# Side-chain replacements in a nanobody against a Pseudomonas transporter

Our target was a transporter from the Pseudomonas syringae group.

Target sequence: MKWYPILGVFTLAIMVGANAADKVEVSNLTVTDTASGKIHYIQGTAHNVSGAPLGFVALTFKLYDSEDNVVGNALAVGQGIGTNENYKFSTGTTLEFSRVELSSIETQ

Starting nanobody, numbered sequentially along the chain: DVQLVESGGGLVQPGGSLRLSCAASGFTFSTYTMGWFRQAPGKEREFIGAIIANQVNAYYAVSEKGRFTISRDNSKNTLYLQMNSLRPEDTAVYYCAANSSPLPFFVSPSFYDYWGQGTLVTVSS

A model of the two together, with the target as the first chain:
């Protein structure tokens, strides 16, 4: 049985590249499956708090199995995010996992 | 051996549409990040968009503004680029590229280990 946190109950563990965590706030992180259970959507909101437009925001998620082994990564990428704007991300992966963790934020 | 072969380029009038194909062989198609780039004369290769390894979403360069759609058909090992509302500045050689990594560096040409030969798109009135 695969367990997913519901409605943004994740504890975010953020591993940050240079200055990116003070530029983007991520909230409401959830995982939603398709009816078949073959695609898992990692969803949430990335808020531009940098004070300037961001041409590019990449969120890297680390995926873990039930024994906390890393089974892979997933990316959500937003482009052209204006000052104080939100990017609502939804990235679908076919990798199987029990837990997801935001591992890095990169901006340009 | 990994091979990528683009097709579908040609001459098109401004406002027209083209669909490019990239036939892939020599790797498990769904597990690779696949990207489209273009190169106009005298310019560096420009990122158009990509579909990331093991993911279903396509990501696009901001400059494309919804005119281009990337898709892939894993049953045919083929990546597609649908281009609409073409402009003279879209004239370029279009390349597909591949790498097995899902890392966020997929906007950079140096991320990709495998490249097709390119297909020329000319947009001219």
């Amino acid at each position: 049985m695969k367990w997913y946190p519901i409605l943004g109950v994740f504890t975010l563990a953020i591993m940050v590249g240079a200055n990116a965590a003070d530029k983007v706030e991520v909230s409401n992180l959830t995982v939603t499956d398709t009816a078949s259970g073959k695609i898992h959507y990692i969803q949430g909101t990335a808020h531009n708090v940098s004070g300037a437009p961001l041409g590019f925001v990449a969120l890297t998620f680390k995926l873990y199995d039930s024994e906390d082994n890393v089974v892979g990564n997933a990316l959500a990428v937003g482009q052209g995010i204006g000052t104080n704007e939100n990017y609502k991300f939804s990235t679908g992966t076919t990798l199987e996992f029990s837990r997801v963790e935001l591992s890095s934020i990169e901006t340009q | 051996d990994v091979q990528l072969v683009e097709s579908g380029g040609g001459l098109v009038q401004p406002g027209g549409s083209l669909r490019l194909s990239c036939a892939a062989s020599g790797f498990t198609f769904s597990t690779y990040t696949m990207g489209w780039f273009r190169q106009a004369p005298g310019k560096e290769r420009e990122f158009i968009g990509a579909i990331i390894a093991n993911q279903v979403n396509a990501y696009y360069a901001v400059s494309e503004k919804g005119r281009f759609t990337i898709s892939r058909d894993n049953s045919k090992n083929t990546l597609y680029l649908q281009m609409n509302s073409l402009r003279p500045e879209d004239t370029a050689v279009y390349y597909c590229a591949a790498n097995s990594s899902p890392l966020p560096f997929f906007v950079s040409p140096s991320f990709y280990d495998y490249w097709g030969q390119g297909t020329l798109v000319t947009v001219s009135s």

Every structure and every change in binding here was a computed prediction, and none was measured.

## Trial 1: L103S + V107R

The first variant, L103S + V107R, was classed as strongly enhancing predicted affinity. Both replacements sat in the binder's CDR3. Position 103 only grazed target L75, before and after. V107 had made no lasting contact, whereas the longer arginine lay against target F56 and hydrogen-bonded to target Q108.

The pose also shifted, bringing binder P104 against target E106 and binder F106 against target F56. Arginine's reach offered a plausible explanation, but neither replacement was tested alone. The pair became the current lead.

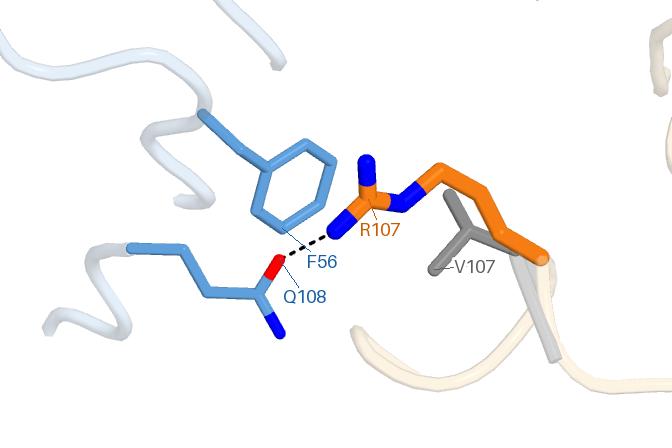
V107R, with the old side chain in gray, the new one in orange, and target F56 and Q108 in blue. In every panel, a dashed line is a polar contact in that particular model; the text counts only contacts that most of the models share.

## Trial 2: F106Y

For F106Y, the call on predicted binding was far worse. In the current lead, this CDR3 phenylalanine rested on a hydrophobic patch formed by target F56, L75 and V77. Tyrosine added just a hydroxyl, yet the variant could not be placed reliably on the target. Perhaps the patch offered that group neither room nor a partner. F106 stayed.

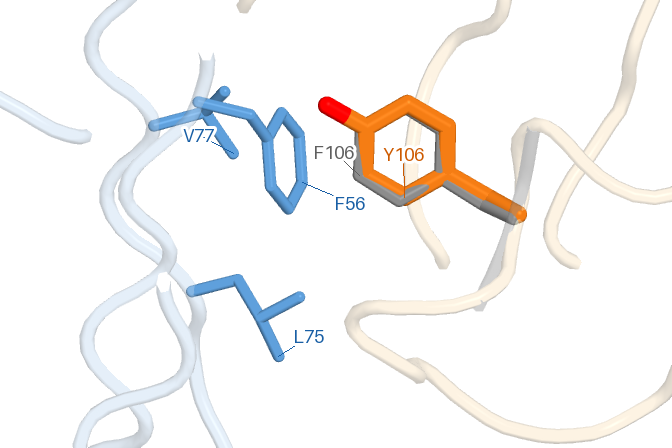
F106Y laid onto the earlier design's pose, beside target F56, L75 and V77.

## Trial 3: P102V

P102V was expected to improve binding. Proline at this CDR3 position had touched target N73, and valine reached target L75 as well. Nearby, binder F105 gained a contact with target E106, while binder P104 lost its contact with L75. A branched hydrophobic side chain on a freer backbone may have helped the loop settle. V102 joined the current lead.

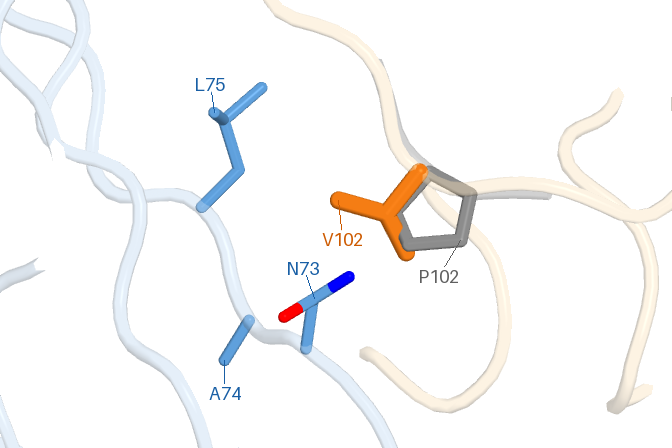
P102V with target N73, A74 and L75.

## Trial 4: Q55L

The thing to know about Q55L was that it weakened the modelled interaction. This CDR2 glutamine had done two jobs: it packed against target A74 and L75, and it hydrogen-bonded to target T91 and the L75 backbone. Leucine kept the packing and added target T93, but could make neither bond. Extra packing apparently did not make up for the amide, and Q55 stayed.

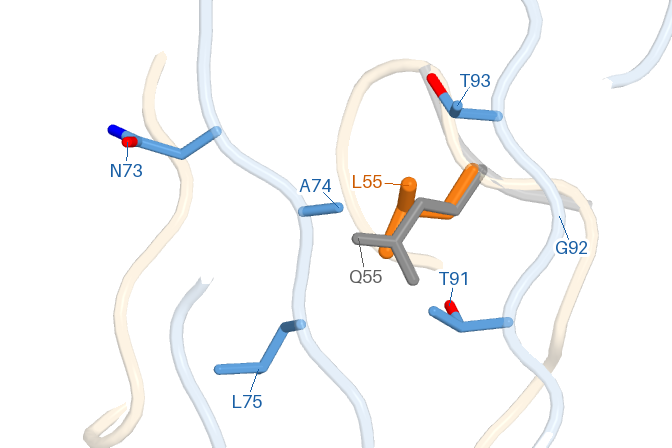
Q55L among target N73, A74, L75, T91, G92 and T93.

## Trial 5: Q55W

The prediction placed Q55W far below the current lead. Tryptophan bonded to target T91 and lay against T91 and G92, but gave up target A74 and L75. Its neighbors suffered too: binder N54 lost a backbone hydrogen bond to target T94, and binder V56 lost its bond and packing with G92.

Binder Y59 gained contacts with target F56 and Q79, evidently too little compensation. The bulky ring seemed to have unseated CDR2, and it was not carried forward.

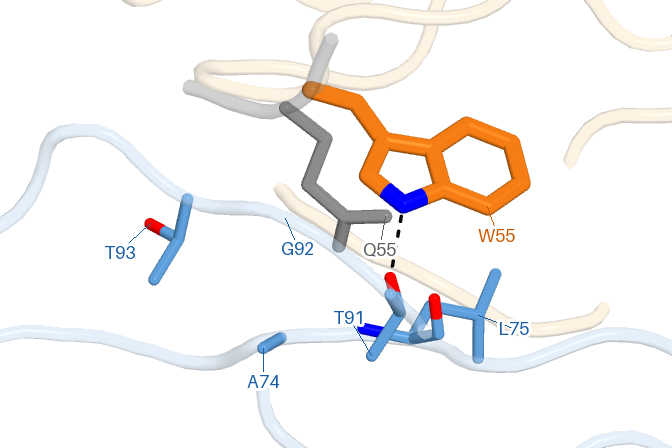
Q55W with target A74, L75, T91, G92 and T93.

## Trial 6: Q55D + P104H

Q55D + P104H was classed as sharply reducing predicted affinity. Binder Q55 had bridged target L75 and T91, and P104 in CDR3 had touched target E106. The variant gave no dependable pose for comparison. Aspartate, shorter and charged, may have been unable to span that gap, but the histidine could also have been responsible. Neither was kept.

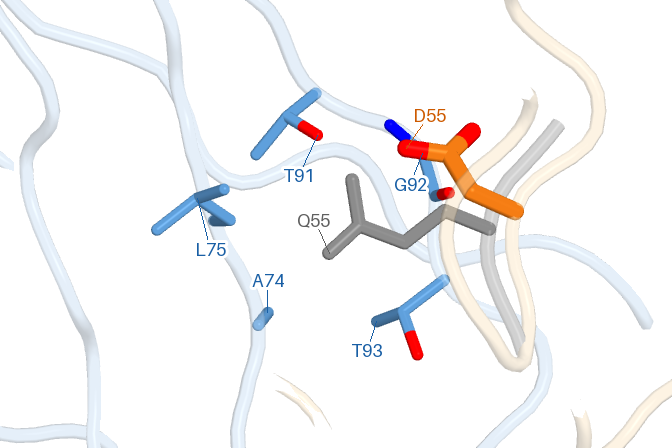
Q55D superimposed on the earlier design's pose, near target A74, L75, T91, G92 and T93.

## Trial 7: F29V

On F29V, the computed verdict was better. Neither side chain at this CDR1 position made a consistent contact with the target, so the contacts did not explain the gain. An indirect effect on how the loops sat was one possibility. V29 entered the current lead alongside V102, S103 and R107.

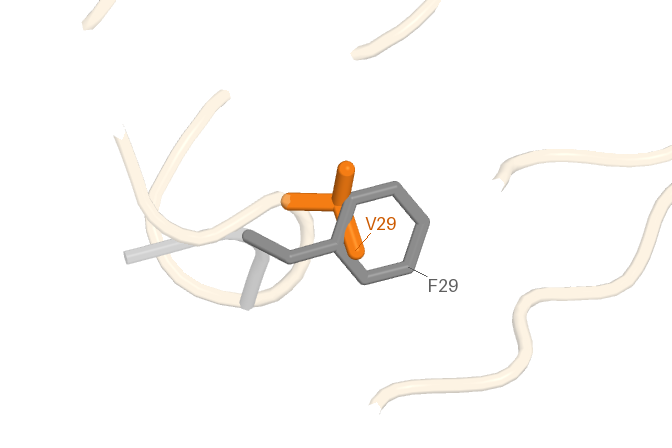
F29V, with no target residue close enough to be drawn.

## Trial 8: N54G + R107L

N54G + R107L was expected to weaken binding greatly. In CDR2, glycine preserved the backbone hydrogen bonds to target T93 and T94, but had no side chain to lay against target L95. In CDR3, leucine still met target F56 but could not bond to target Q108. Binder P104 also took over from V102 against target L75. With something lost at both sites, this trial alone could not divide the blame. The current lead stood.

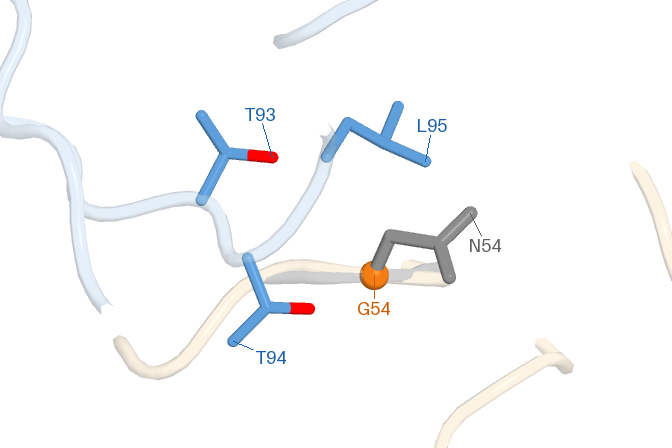
N54G beside target T93, T94 and L95.

## Trial 9: Q55W

The point about Q55W, now tried with V29 present, was that it again greatly weakened the predicted interaction. This time the ring lay against target I39, Y41 and G92, with none of glutamine's hydrogen bonds. Binder V56 lost its contact with I39 and its backbone bond with G92, and binder N54 lost its bond to target T93. In both placements, tryptophan appeared to disturb its neighbors' backbone pairing. Q55 remained.

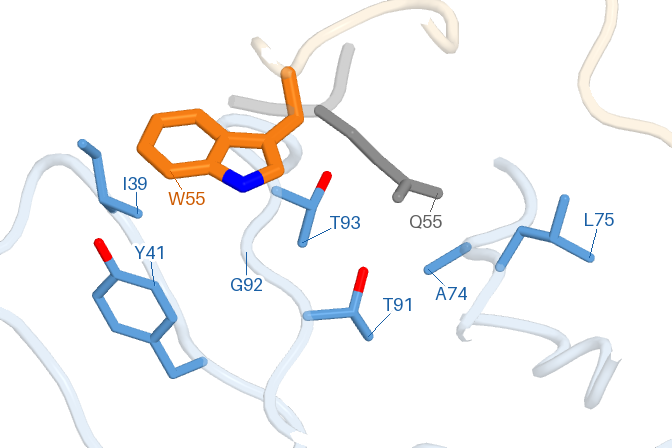
Q55W with target I39, Y41, A74, L75, T91, G92 and T93.

## Trial 10: N54G

On its own, N54G ranked below the current lead in predicted binding. The backbone bonds to target T93 and T94 survived, but the contact with target L95 disappeared, and binder V102 slipped off target L75. Lost side-chain packing or added flexibility could have explained the cost, and glycine was dropped. Because the fall was smaller than with N54G + R107L, it also suggested that R107 mattered, perhaps through its bond to target Q108.

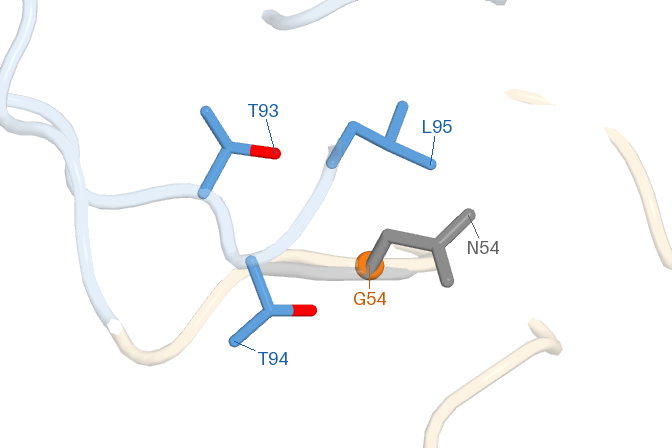
N54G with target T93, T94 and L95.

## Trial 11: F106R

F106R fell into the strongly affinity-reducing class, as modelled. It put a charged side chain where phenylalanine had covered target F56, L75 and V77, and no reliable pose emerged. As with tyrosine, the likely trouble was a polar group facing a hydrophobic patch. The current lead kept F106.

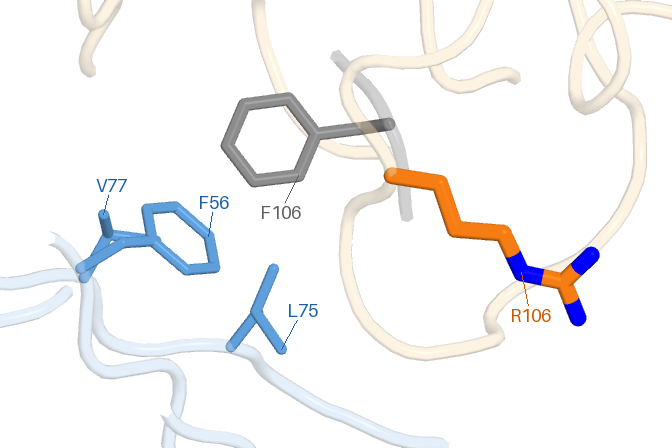
F106R laid onto the earlier design's pose, with target F56, L75 and V77.

## Trial 12: N54H + F106I

For N54H + F106I, the predicted call was worse. Histidine maintained asparagine's contacts with target T93, T94 and L95. Isoleucine held on to target L75 but lost target F56 and V77. That hinted that binder position 106 needed a ring's breadth as well as hydrophobicity, although neither replacement was isolated. Both were set aside.

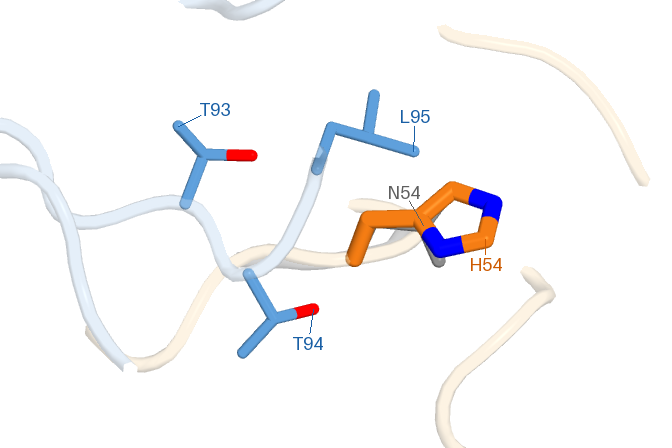
N54H next to target T93, T94 and L95.

## Trial 13: V56E + N57Y

V56E + N57Y was expected to weaken binding. In CDR2, V56 had nestled against target I39, Y41 and G92, pairing backbones with G92, while N57 had bonded to the backbone of target S90. Glutamate only skimmed target I39, G92 and T94, and tyrosine found no stable partner. Framework V62 also lost target Q79. Charge at a largely nonpolar spot, the bulk of tyrosine, or both could have been at fault. The current lead was unchanged.

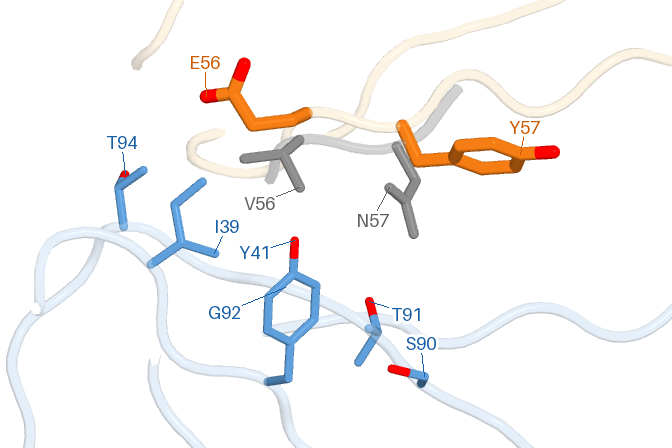
V56E + N57Y with target I39, Y41, S90, T91, G92 and T94.

## Trial 14: N54I

What mattered about N54I was that it weakened the computed interaction. Isoleucine touched target T94 and L95 and kept the backbone bonds to T94, but the bond to target T93 went, as did binder V102's contact with target L75. Branching close to the backbone may have suited this loop poorly, though the contacts could not establish that. N54 stayed.

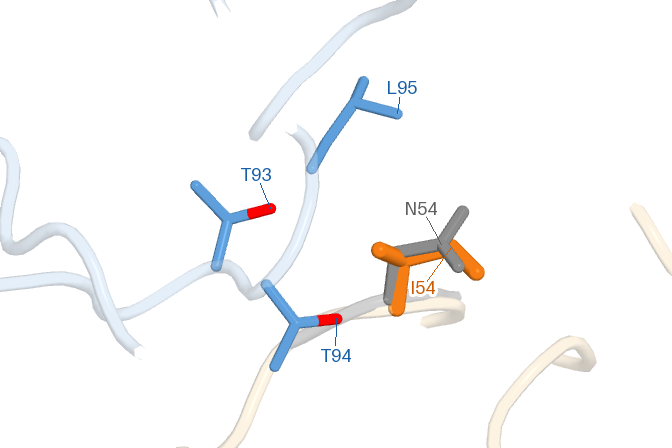
N54I beside target T93, T94 and L95.

## Trial 15: Q55S

The prediction put Q55S below the current lead. Serine bonded to the backbone of target G92 in place of glutamine's contacts with target A74, L75 and T91, and binder V102 lost L75 too. Polarity without reach appeared insufficient, so Q55 was retained.

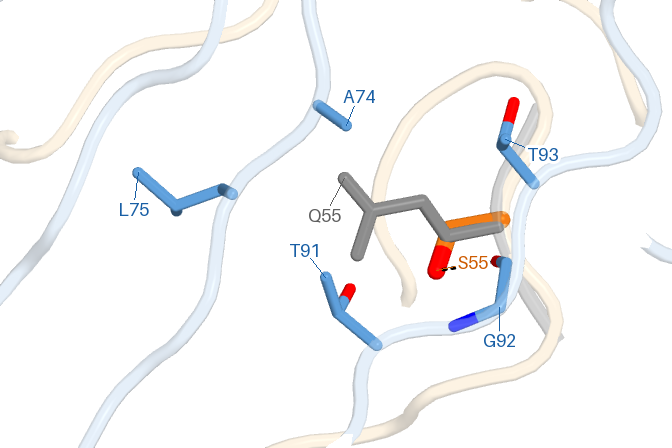
Q55S among target A74, L75, T91, G92 and T93.

## Trial 16: N54Y

N54Y was classed as about neutral for predicted affinity. Tyrosine kept the packing against target L95 and the backbone bonds to target T94. The bond to target T93 and binder V102's contact with target L75 both vanished, just as with isoleucine, so those losses alone were unlikely to explain isoleucine's penalty. The current lead stood.

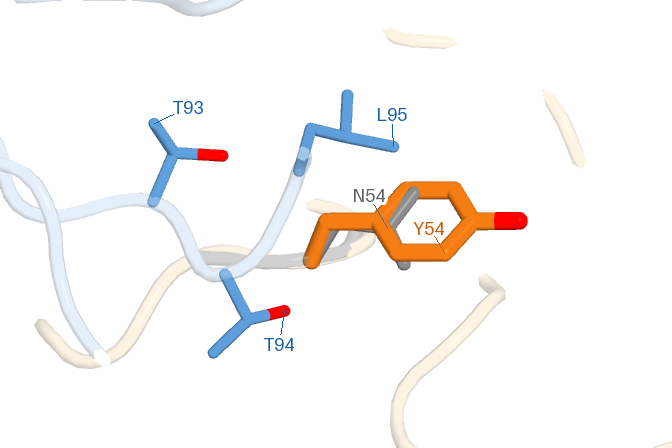
N54Y with target T93, T94 and L95.

## F29V + P102V + L103S + V107R

The best design overall came from trial 7 and carried F29V + P102V + L103S + V107R. Its predicted binding was far better than the start's, and its interface was modelled with confidence.

Final sequence: DVQLVESGGGLVQPGGSLRLSCAASGFTVSTYTMGWFRQAPGKEREFIGAIIANQVNAYYAVSEKGRFTISRDNSKNTLYLQMNSLRPEDTAVYYCAANSSVSPFFRSPSFYDYWGQGTLVTVSS

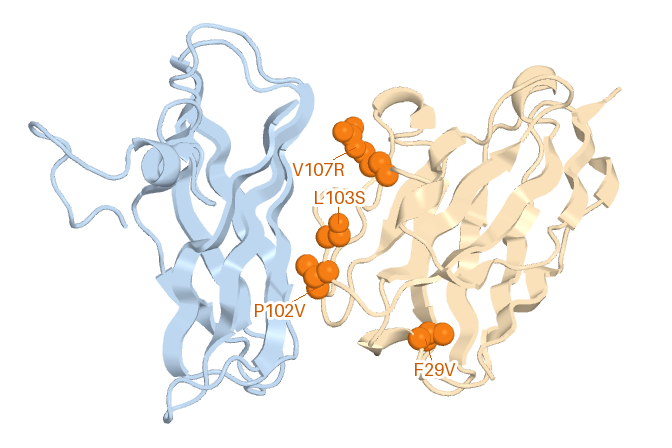
The whole final complex, with the target in pale blue, the binder in pale orange and the side chains that differ from the start as orange spheres.

## What this target wanted from a binder

The predictions favored an interface carried by CDR2 and CDR3, meeting around target L75. In CDR2, they preferred glutamine at 55, bridging target L75 and T91, over leucine, serine and especially tryptophan. Binder position 54 accepted asparagine or tyrosine against target L95, while glycine and isoleucine fared worse. Compact, hydrophobic V56 and hydrogen-bonding N57 were favored as a pair.

In CDR3, the predictions favored phenylalanine at 106 over the target's hydrophobic patch, valine at 102 beside target N73, A74 and L75, and arginine at 107 reaching target F56 and Q108. Away from the interface, binder V29 helped for reasons unknown. The main things to avoid were polar groups at binder position 106 and bulk at 55 that disturbed CDR2's backbone pairing with the target.